Engineer: The target is a cyanobacterial HTH cro/C1-type domain-containing protein: MGKAGQALKQVLEEYGISQYSLSVAMDVERNNVHRWVNEKRDPTAETVVEIVRALKKLNPEASKAFVQIYLGDEQ

The starting binder is an antibody Fv: VH: QVQLQQSGAELARPGASVKLSCKASGYISTVHLIQWLKQRPGQGLEWIGAILTDKGKTKFTQKFKDKATLTADKSSTTAYMQLSSLASEDSAVYYCARQDLPGNGSLYWGQGTTLTVSS VL: QAVVTQESALTTSPGETVTLTCRSSTGAVSELYEVNWVQEKPDHLFTGLIGGNGSRMPGVPARFSGSLIGDKAALIITGAQTEDEAIYFCALSDGYHLVFGGGTKLTVL

Predicted complex (target, then binder):
Amino acid sequence: MGKAGQALKQVLEEYGISQYSLSVAMDVERNNVHRWVNEKRDPTAETVVEIVRALKKLNPEASKAFVQIYLGDEQ
Amino acid sequence: QVQLQQSGAELARPGASVKLSCKASGYISTVHLIQWLKQRPGQGLEWIGAILTDKGKTKFTQKFKDKATLTADKSSTTAYMQLSSLASEDSAVYYCARQDLPGNGSLYWGQGTTLTVSS
Amino acid sequence: QAVVTQESALTTSPGETVTLTCRSSTGAVSELYEVNWVQEKPDHLFTGLIGGNGSRMPGVPARFSGSLIGDKAALIITGAQTEDEAIYFCALSDGYHLVFGGGTKLTVL
């Protein structure tokens, strides 16, 4: 159960951001994003920071939503 | 409607350098890739490399990493490819294509620039 | 280093449905790549047809559609027309890298 992967899947769908676009912005293989979104492998804490930075580049509102979904209930 | 306008045909001598341009009309505020491709007569499309327009990060195929240099100028919405140490095998049509982010990675094509390298 | 395979040539008739395929040597296209379909017409005219997620590019006729079939990508032309005679490339995107197939020459007779 990848909480970060679930949050990412929701945000990509809600904001119309493709897995490809995120992979380019992060400079990672697209298959890594596929694995996160399908909960085959959750991203590390360091990778979550890179996800947030990439989302901010693509759509700042998507970045805010990801942080809120992933961490908002823990505040 | 994204449109890409490439610079005109080039004639060069062996050993020279050439700088090809690719100007986008429309909006440049989004992050996108500019792809560069080579097509020789009767050949398929060969990937040269790409530049991401936010900070100008580039990647190339091994064959072109010492042949091509990619740059982008946000203020003029123009991307450039410089080819150095020209040889006859560099004669080809060169295309740029814009690949949009965050969208679905759709490709918008320039019209091509013909480069002829002859003695 | 992916090798992208397309049919070298296909022949169809006006009104027929034709399917062009695109396969990667590295594995399932749906897991590894974003797929674009591109049409080349005479005078080196390249036009994007299908973008990522199988979406038609603006102005592309509804008879063109993209799909994923098993491990392959497919371009389906439902009710081919004579003006569809062209070369069709699939382009697989992974990060910055863009890999083209050899192209399928479609003849409409």
């Amino acid at each position: 159960m990848g909480k970060a992967g679930q949050a990412l899947k929701q945000v990509l769908e809600e904001y119309g951001i493709s897995q490809y676009s995120l992979s380019v912005a992060m400079d990672v293989e697209r298959n890594n994003v596929h694995r996160w979104v399908n909960e085959k492998r959750d991203p590390t804490a360091e990778t979550v920071v890179e996800i947030v930075r990439a989302l901010k580049k693509l759509n700042p509102e998507a970045s805010k939503a990801f942080v809120q979904i992933y961490l908002g209930d823990e505040q | 409607q994204v449109q890409l306008q490439q610079s005109g045909a080039e004639l060069a001598r062996p050993g020279a350098s050439v700088k090809l341009s690719c100007k986008a009309s429309g909006y440049i505020s989004t992050v996108h890739l500019i792809q560069w491709l080579k097509q020789r007569p009767g050949q398929g499309l060969e990937w040269i490399g790409a530049i991401l327009t936010d900070k100008g990060k580039t990647k190339f195929t091994q064959k072109f990493k010492d042949k091509a240099t990619l740059t982008a100028d946000k203020s003029s919405t123009t991307a450039y490819m410089q080819l150095s140490s020209l040889a006859s095998e560099d004669s080809a049509v060169y295309y740029c294509a814009r690949q949009d982010l965050p969208g679905n990675g759709s490709l918008y094509w320039g019209q091509g620039t013909t480069l002829t390298v002859s003695s | 280093q992916a090798v992208v395979t397309q049919e070298s040539a296909l022949t169809t008739s006006p009104g027929e449905t034709v399917t062009l395929t695109c396969r990667s040597s590295t594995g399932a296209v749906s897991e590894l790549y974003e797929v674009n379909w591109v049409q080349e017409k005479p005078d080196h005219l390249f036009t994007g047809l299908i973008g990522g997620n199988g979406s038609r590019m603006p102005g592309v006729p509804a008879r063109f559609s993209g799909s994923l079939i098993g491990d392959k990508a497919a371009l389906i032309i439902t009710g081919a027309q004579t003006e569809d005679e062209a070369i069709y490339f699939c382009a697989l995107s992974d990060g910055y890298h863009l890999v083209f197939g050899g192209g399928t020459k479609l003849t409409v007779l």

Where do they meet?

Analyst: Around the target's helical Tyr20, Ser21 and Val24, flanked by its charged Asp27, Arg30 and Lys57. Binder residues carry HC or LC for heavy or light chain, each numbered sequentially, and unlabelled residues are the target's. All structures and binding outcomes here are computational estimates, and none is measured.

Engineer: Would the first trial, HC L33P with LC Y33R, disrupt binding?

Analyst: Yes, predicted binding falls sharply. HC Leu33 originally rests against Val24, while LC Tyr33 grazes Arg30. The variant has no reliable bound arrangement. Proline may distort the backbone near Val24, but either replacement could be responsible.

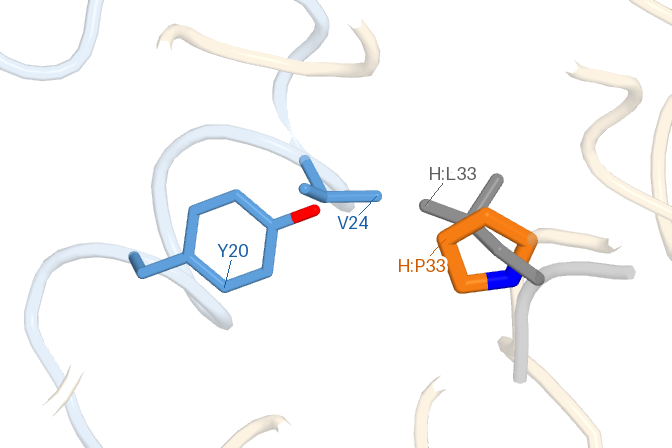
HC L33P beside target Tyr20 and Val24, with the old side chain gray, the new one orange and target residues blue. The close-ups each come from a single predicted structure, whose polar contacts are dashed; the text goes by what most predictions agree on, which may be fewer bonds.

Engineer: Suppose I claim that HC L101M with LC L32T and S93F makes a better binder. Do you agree?

Analyst: I disagree; it is predicted to bind far worse. HC Met101 keeps leucine's contact with Ser21 and Val24 but loses Tyr20, and LC Phe93 only skims that ring, where serine sat snugly. LC Thr32 gains a backbone hydrogen bond to Tyr20, yet the binder shifts, losing the HC Gln99 bond to Tyr20 and the HC Lys59 salt bridge to Asp27. The fit around Tyr20 seems easily disturbed.

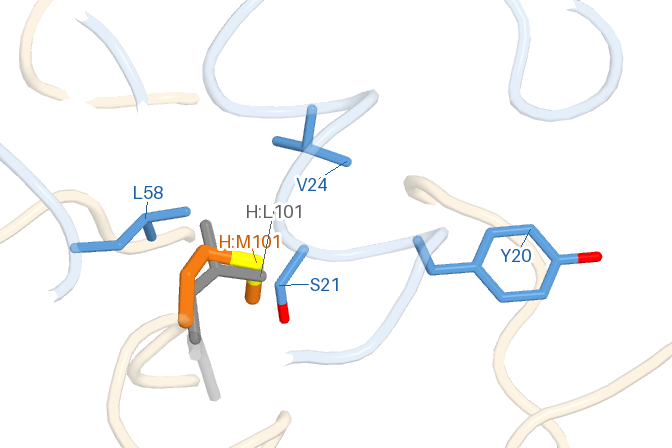
HC L101M with target Tyr20, Ser21, Val24 and Leu58.

Engineer: Does HC L33G with HC K59V bring stronger binding?

Analyst: No, modelled binding weakens greatly, and no dependable pose emerges. Glycine has no side chain to cover Val24, and valine cannot replace lysine's charge opposite Asp27. Either loss could matter.

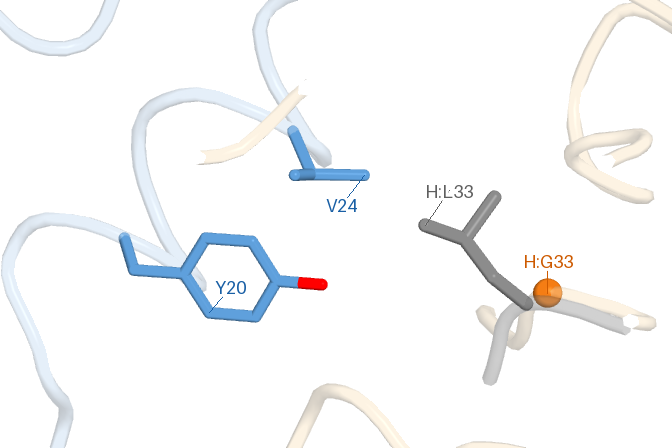
HC L33G with target Tyr20 and Val24.

Engineer: What's the likely effect of HC D54N and Q99F with LC E34W?

Analyst: Likely a large loss in binding. The replacements remove the acids that pair with target Lys57 and Arg30, along with the HC Gln99 amide that hydrogen-bonds to Tyr20. Losing that polar chemistry is a plausible cause, though the new pose is too uncertain to read.

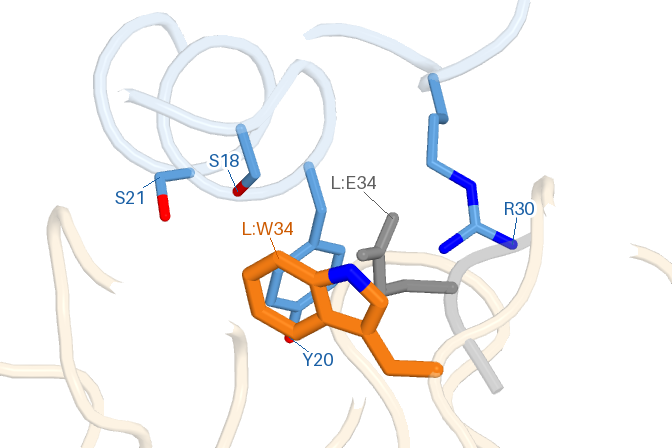
LC E34W with target Ser18, Tyr20, Ser21 and Arg30.

Engineer: Would HC D100R with LC Y33V disrupt binding?

Analyst: Yes, binding is expected to weaken. Before and after, these positions only brush Ser21 and Arg30, respectively. Elsewhere, LC Leu32 gains contacts with Arg30 and His34, but HC Gln99 stops packing against Tyr20. The cost may be indirect.

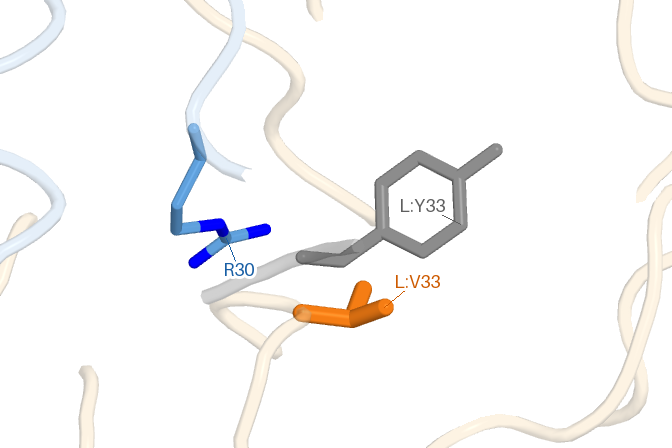
LC Y33V with target Arg30.

Engineer: My next claim is that HC L52V and G105T with LC S30R binds better. Agree or disagree?

Analyst: Disagree; the prediction is worse. HC Thr105 settles against Tyr20, and LC Arg30 makes a backbone hydrogen bond to target Arg30. However, the shorter HC Val52 scarcely reaches Val24, HC Val31 leaves target Lys57, and HC Gly103 loses its backbone bonds to Ser18 and Ser21. The gains apparently fail to compensate.

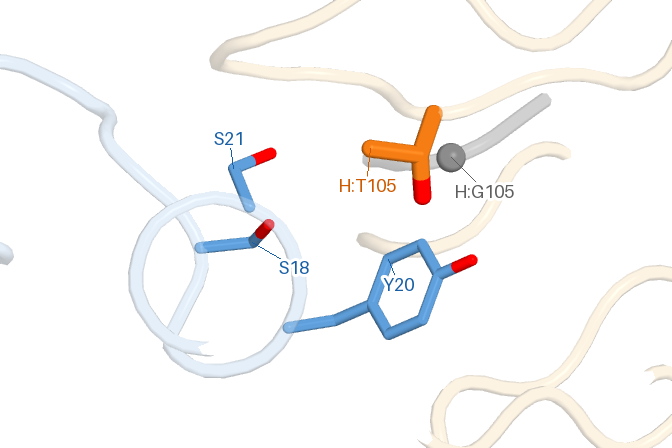
HC G105T with target Ser18, Tyr20 and Ser21.

Engineer: Does HC I28L with LC L32R bind more strongly than the working design, still our starting sequence?

Analyst: Yes, stronger binding is predicted, and both replacements carry forward. HC position 28 has no steady contact either way. LC Arg32 lightly meets Arg30 and Asn31, as leucine did, and also approaches Glu29, whose negative charge may suit it. LC Glu34 gains packing against Arg30, and LC Tyr96 against Asp27. Neither replacement can take sole credit.

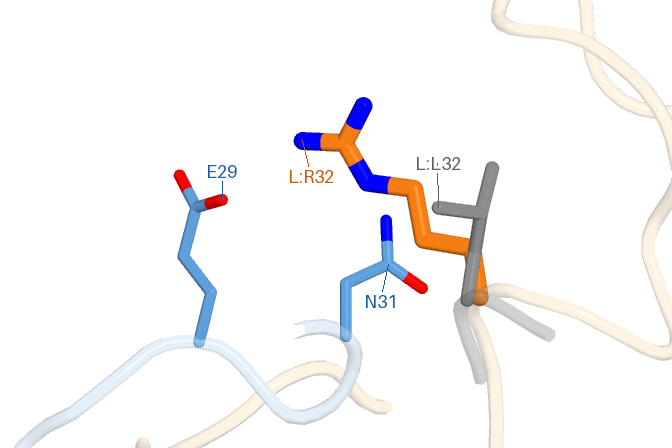
LC L32R with target Glu29 and Asn31.

Engineer: What should we expect from HC D54S and K57R with LC G95A?

Analyst: Likely much weaker binding. HC Arg57 preserves the salt bridge to Asp27, and LC Ala95 the backbone bond to Tyr20. HC Ser54, however, loses aspartate's bridge to target Lys57, which now has the like-charged HC Lys55 nearby. That suggests an acid is useful here, although HC Leu52 also loses its packing on Val24.

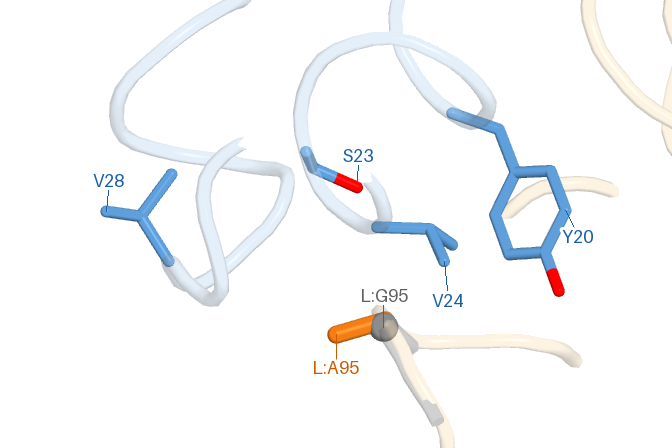
LC G95A with target Tyr20, Ser23, Val24 and Val28.

Engineer: Would LC S30A with LC E34N disrupt binding?

Analyst: Yes, computed binding drops. LC position 30 stays at the fringe of target Arg30. LC Asn34 still lies against Tyr20, but the shorter, neutral side chain gives up glutamate's packing and salt bridge with Arg30. That may explain the drop, together with HC Pro102 losing contacts with Ile17 and Ser18.

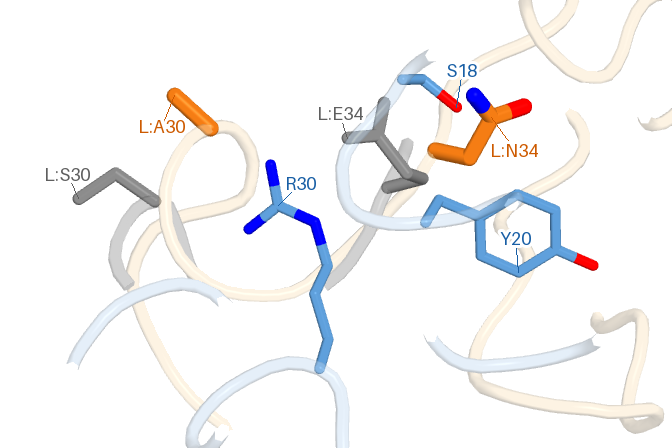
LC E34N and S30A with target Ser18, Tyr20 and Arg30.

Engineer: Say I claim HC T58A with LC Y96F beats the working design. Do you agree?

Analyst: I disagree; predicted binding is about equal, so neither is kept. HC position 58 makes no stable contact, and LC Phe96 meets Asp27 as tyrosine did, suggesting the hydroxyl is dispensable.

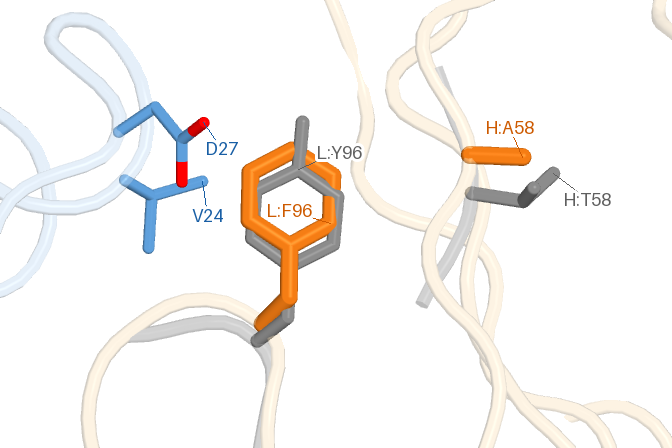
LC Y96F and HC T58A with target Val24 and Asp27.

Engineer: Do HC L33F, L52S and P102M together strengthen binding?

Analyst: No, predicted binding is far weaker, with no trustworthy pose. The leucines near Val24 become a bulky ring and a small polar group, while flexible methionine replaces a proline that touches Ile17 and bonds through its backbone to Ser18 and Ser21. Their effects cannot be separated.

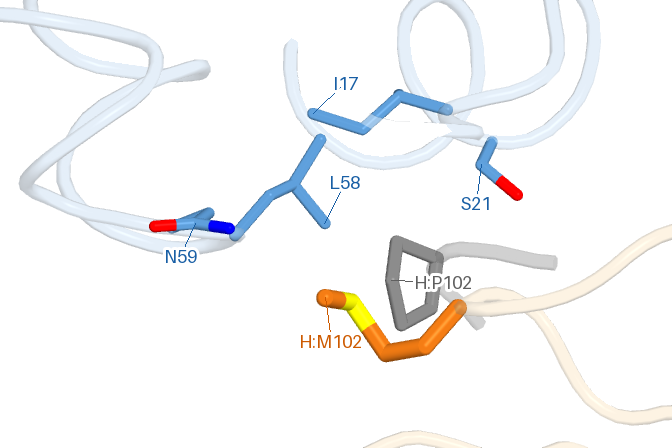
HC P102M with target Ile17, Ser21, Leu58 and Asn59.

Engineer: What's the likely effect of HC K59Y with LC E34W?

Analyst: Likely a severe loss in binding. Neutral aromatics replace the salt-bridge partners of Asp27 and Arg30. The variant cannot be placed reliably, so lost charge and added bulk both remain possible causes.

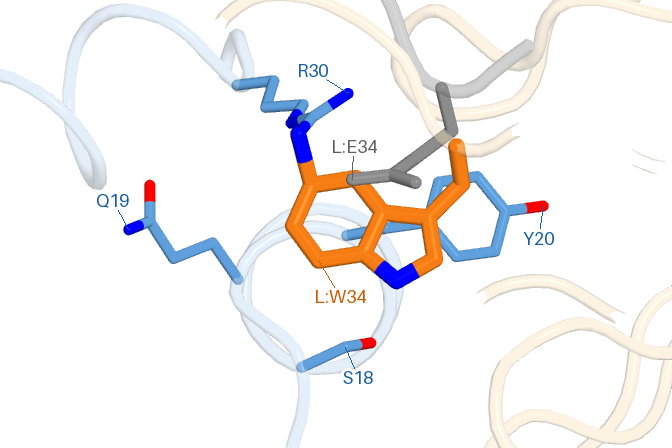
LC E34W with target Ser18, Gln19, Tyr20 and Arg30.

Engineer: Would HC L101M with HC N104L disrupt binding?

Analyst: Yes, modelled binding declines. HC Met101 again holds Ser21 and Val24 but lets go of Tyr20. HC Leu104 only grazes Ser18, like the asparagine before it, and adds a faint touch on Tyr20. Leucine's branched shape may fit HC position 101 better.

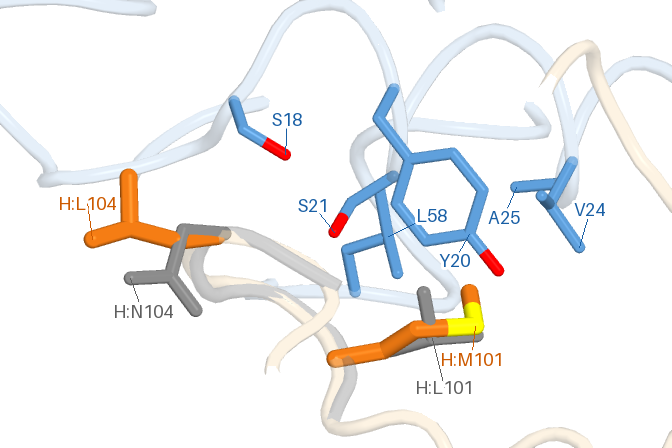
HC L101M and N104L with target Ser18, Tyr20, Ser21, Val24, Ala25 and Leu58.

Engineer: I claim HC D54E with HC L101V is a better binder. Agree or disagree?

Analyst: Disagree; it is expected to bind worse. HC Glu54 keeps the bridge to target Lys57. The shorter HC Val101 gains a backbone bond to Ser21 but loses Tyr20, and neighbouring HC Pro102 loses contacts with Ile17 and Ser18. Even conservative replacements seem able to unsettle this loop.

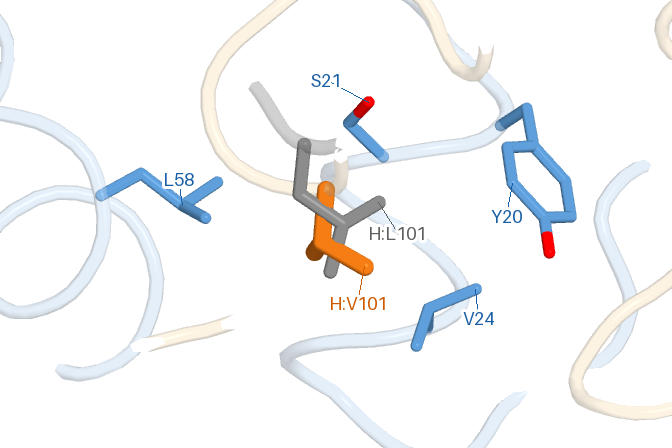
HC L101V with target Tyr20, Ser21, Val24 and Leu58.

Engineer: Do HC D100E and P102V with LC Y96F bring stronger binding?

Analyst: Yes, predicted binding improves, and all three join the working design. HC Val102 trades proline's contacts with Ile17, Ser18 and Ser21 for packing against Leu58, which HC Val31 now reaches too. LC Phe96 meets Val24 in place of Asp27, while HC Glu100 loses aspartate's faint touch on Ser21.

Backbone bonds form from HC Leu101 to Ser21 and from LC Arg32 to Arg30, as those from HC Gly103 disappear. Covering hydrophobic Leu58 and Val24 may drive the gain, though LC Y96F brought none in its earlier pairing.

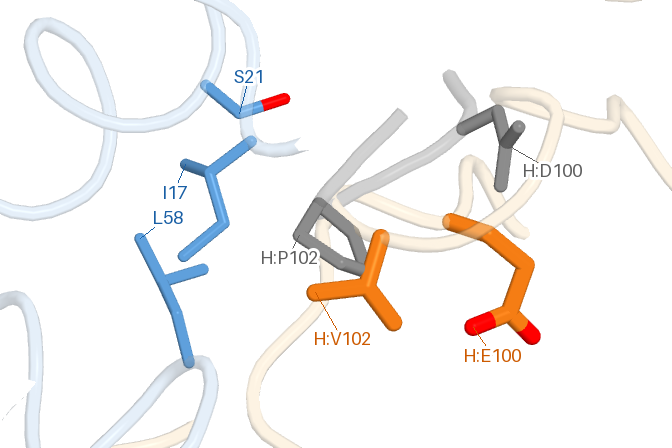
HC P102V and D100E with target Ile17, Ser21 and Leu58.

Engineer: What's the likely result of HC T53P with HC G105L?

Analyst: Likely a gain in binding, so both are kept. HC position 53 has no steady contact before or after, and HC Leu105 just brushes Ser18 and Ser21, which glycine did not. The benefit may come from loop positioning: HC Lys55 now packs against Met26, HC Lys57 packs against Asp27, and LC Glu34 exchanges a bond to Ser18 for a restored salt bridge with Arg30.

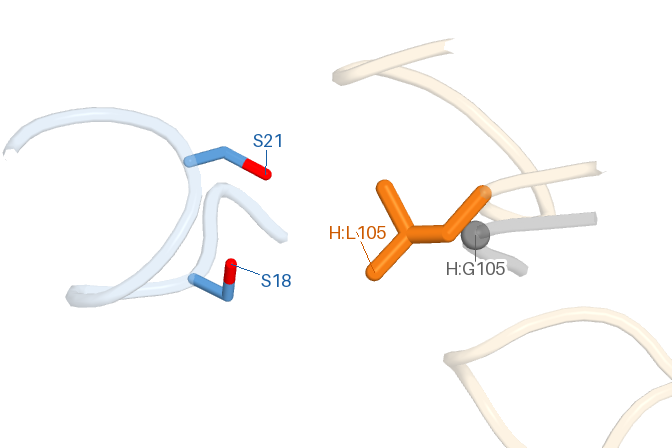
HC G105L with target Ser18 and Ser21.

Engineer: Would HC L33E with HC L105D disrupt binding?

Analyst: Yes, the predicted loss is large. HC Glu33 abandons Val24 to hydrogen-bond with Tyr20, and HC Asp105 bonds to Ser18. The binder moves, losing the HC Val31 and Asp54 contacts with target Lys57, plus the HC Lys55 contact with Met26. New hydrogen bonds seem a poor exchange for that fit.

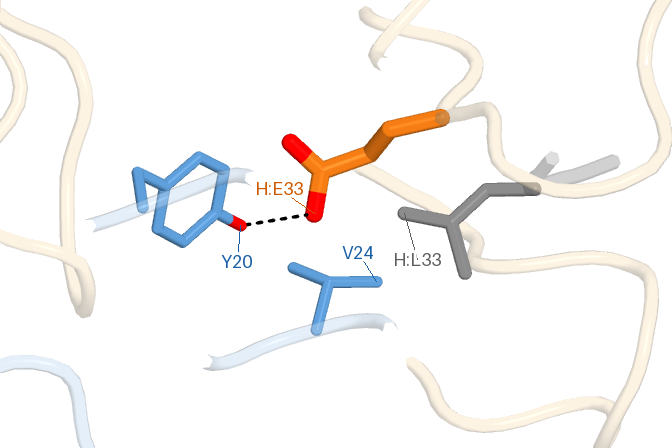
HC L33E with target Tyr20 and Val24.

Engineer: Consider the claim that HC V102T with LC E34S and L98W binds better. Do you agree?

Analyst: I disagree; computed binding is far worse. HC Thr102 still meets Leu58, though with a more polar side chain, and LC Trp98 only skims Tyr20 from a position previously out of contact. LC Ser34 keeps Tyr20 but loses the bridge to Arg30, and the LC Arg32 bond to that residue goes too. Releasing Arg30 plausibly contributes.

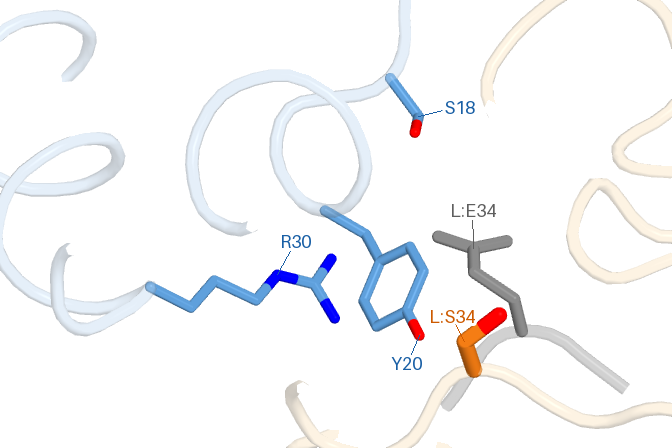
LC E34S with target Ser18, Tyr20 and Arg30.

Engineer: Which design comes out best overall?

Analyst: The one carrying HC I28L, T53P, D100E, P102V and G105L with LC L32R and Y96F. It is predicted to bind far better than the start, with a confidently modelled interface. Its sequence is: VH: QVQLQQSGAELARPGASVKLSCKASGYLSTVHLIQWLKQRPGQGLEWIGAILPDKGKTKFTQKFKDKATLTADKSSTTAYMQLSSLASEDSAVYYCARQELVGNLSLYWGQGTTLTVSS VL: QAVVTQESALTTSPGETVTLTCRSSTGAVSERYEVNWVQEKPDHLFTGLIGGNGSRMPGVPARFSGSLIGDKAALIITGAQTEDEAIYFCALSDGFHLVFGGGTKLTVL

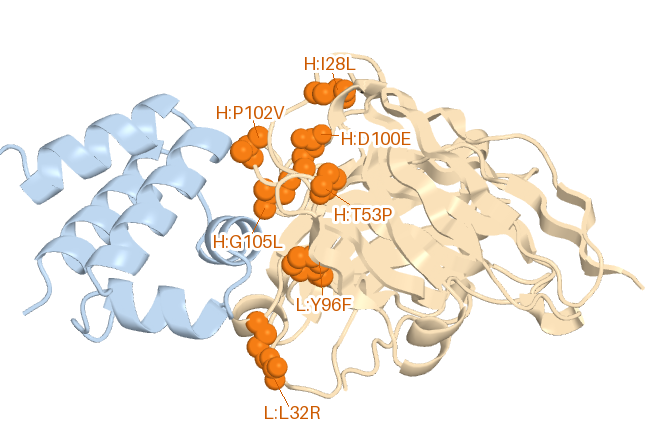
The whole final complex, with the target pale blue, the binder pale orange and side chains that differ from the start as orange spheres.

Engineer: So what does this target want from a binder?

Analyst: The predictions favor a hydrophobic centre, with HC Leu33, HC Leu101 and LC Phe96 on Val24, and HC Val31 and Val102 on Leu58. Tyr20 suits a close, partly polar surround: hydrogen bonds from HC Gln99 and the LC Gly95 backbone, with small LC Ser93 alongside. Around these they favor complementary charges, namely HC Asp54 for target Lys57, HC Lys57 and Lys59 for Asp27, and LC Glu34 for Arg30, supported by a backbone bond from LC Arg32.

They argue against neutralizing those salt-bridge partners, replacing the leucines at HC positions 33 and 101, or crowding Tyr20 with large aromatics. Since every trial combines replacements, these preferences are inferences, firmest where different combinations point the same way.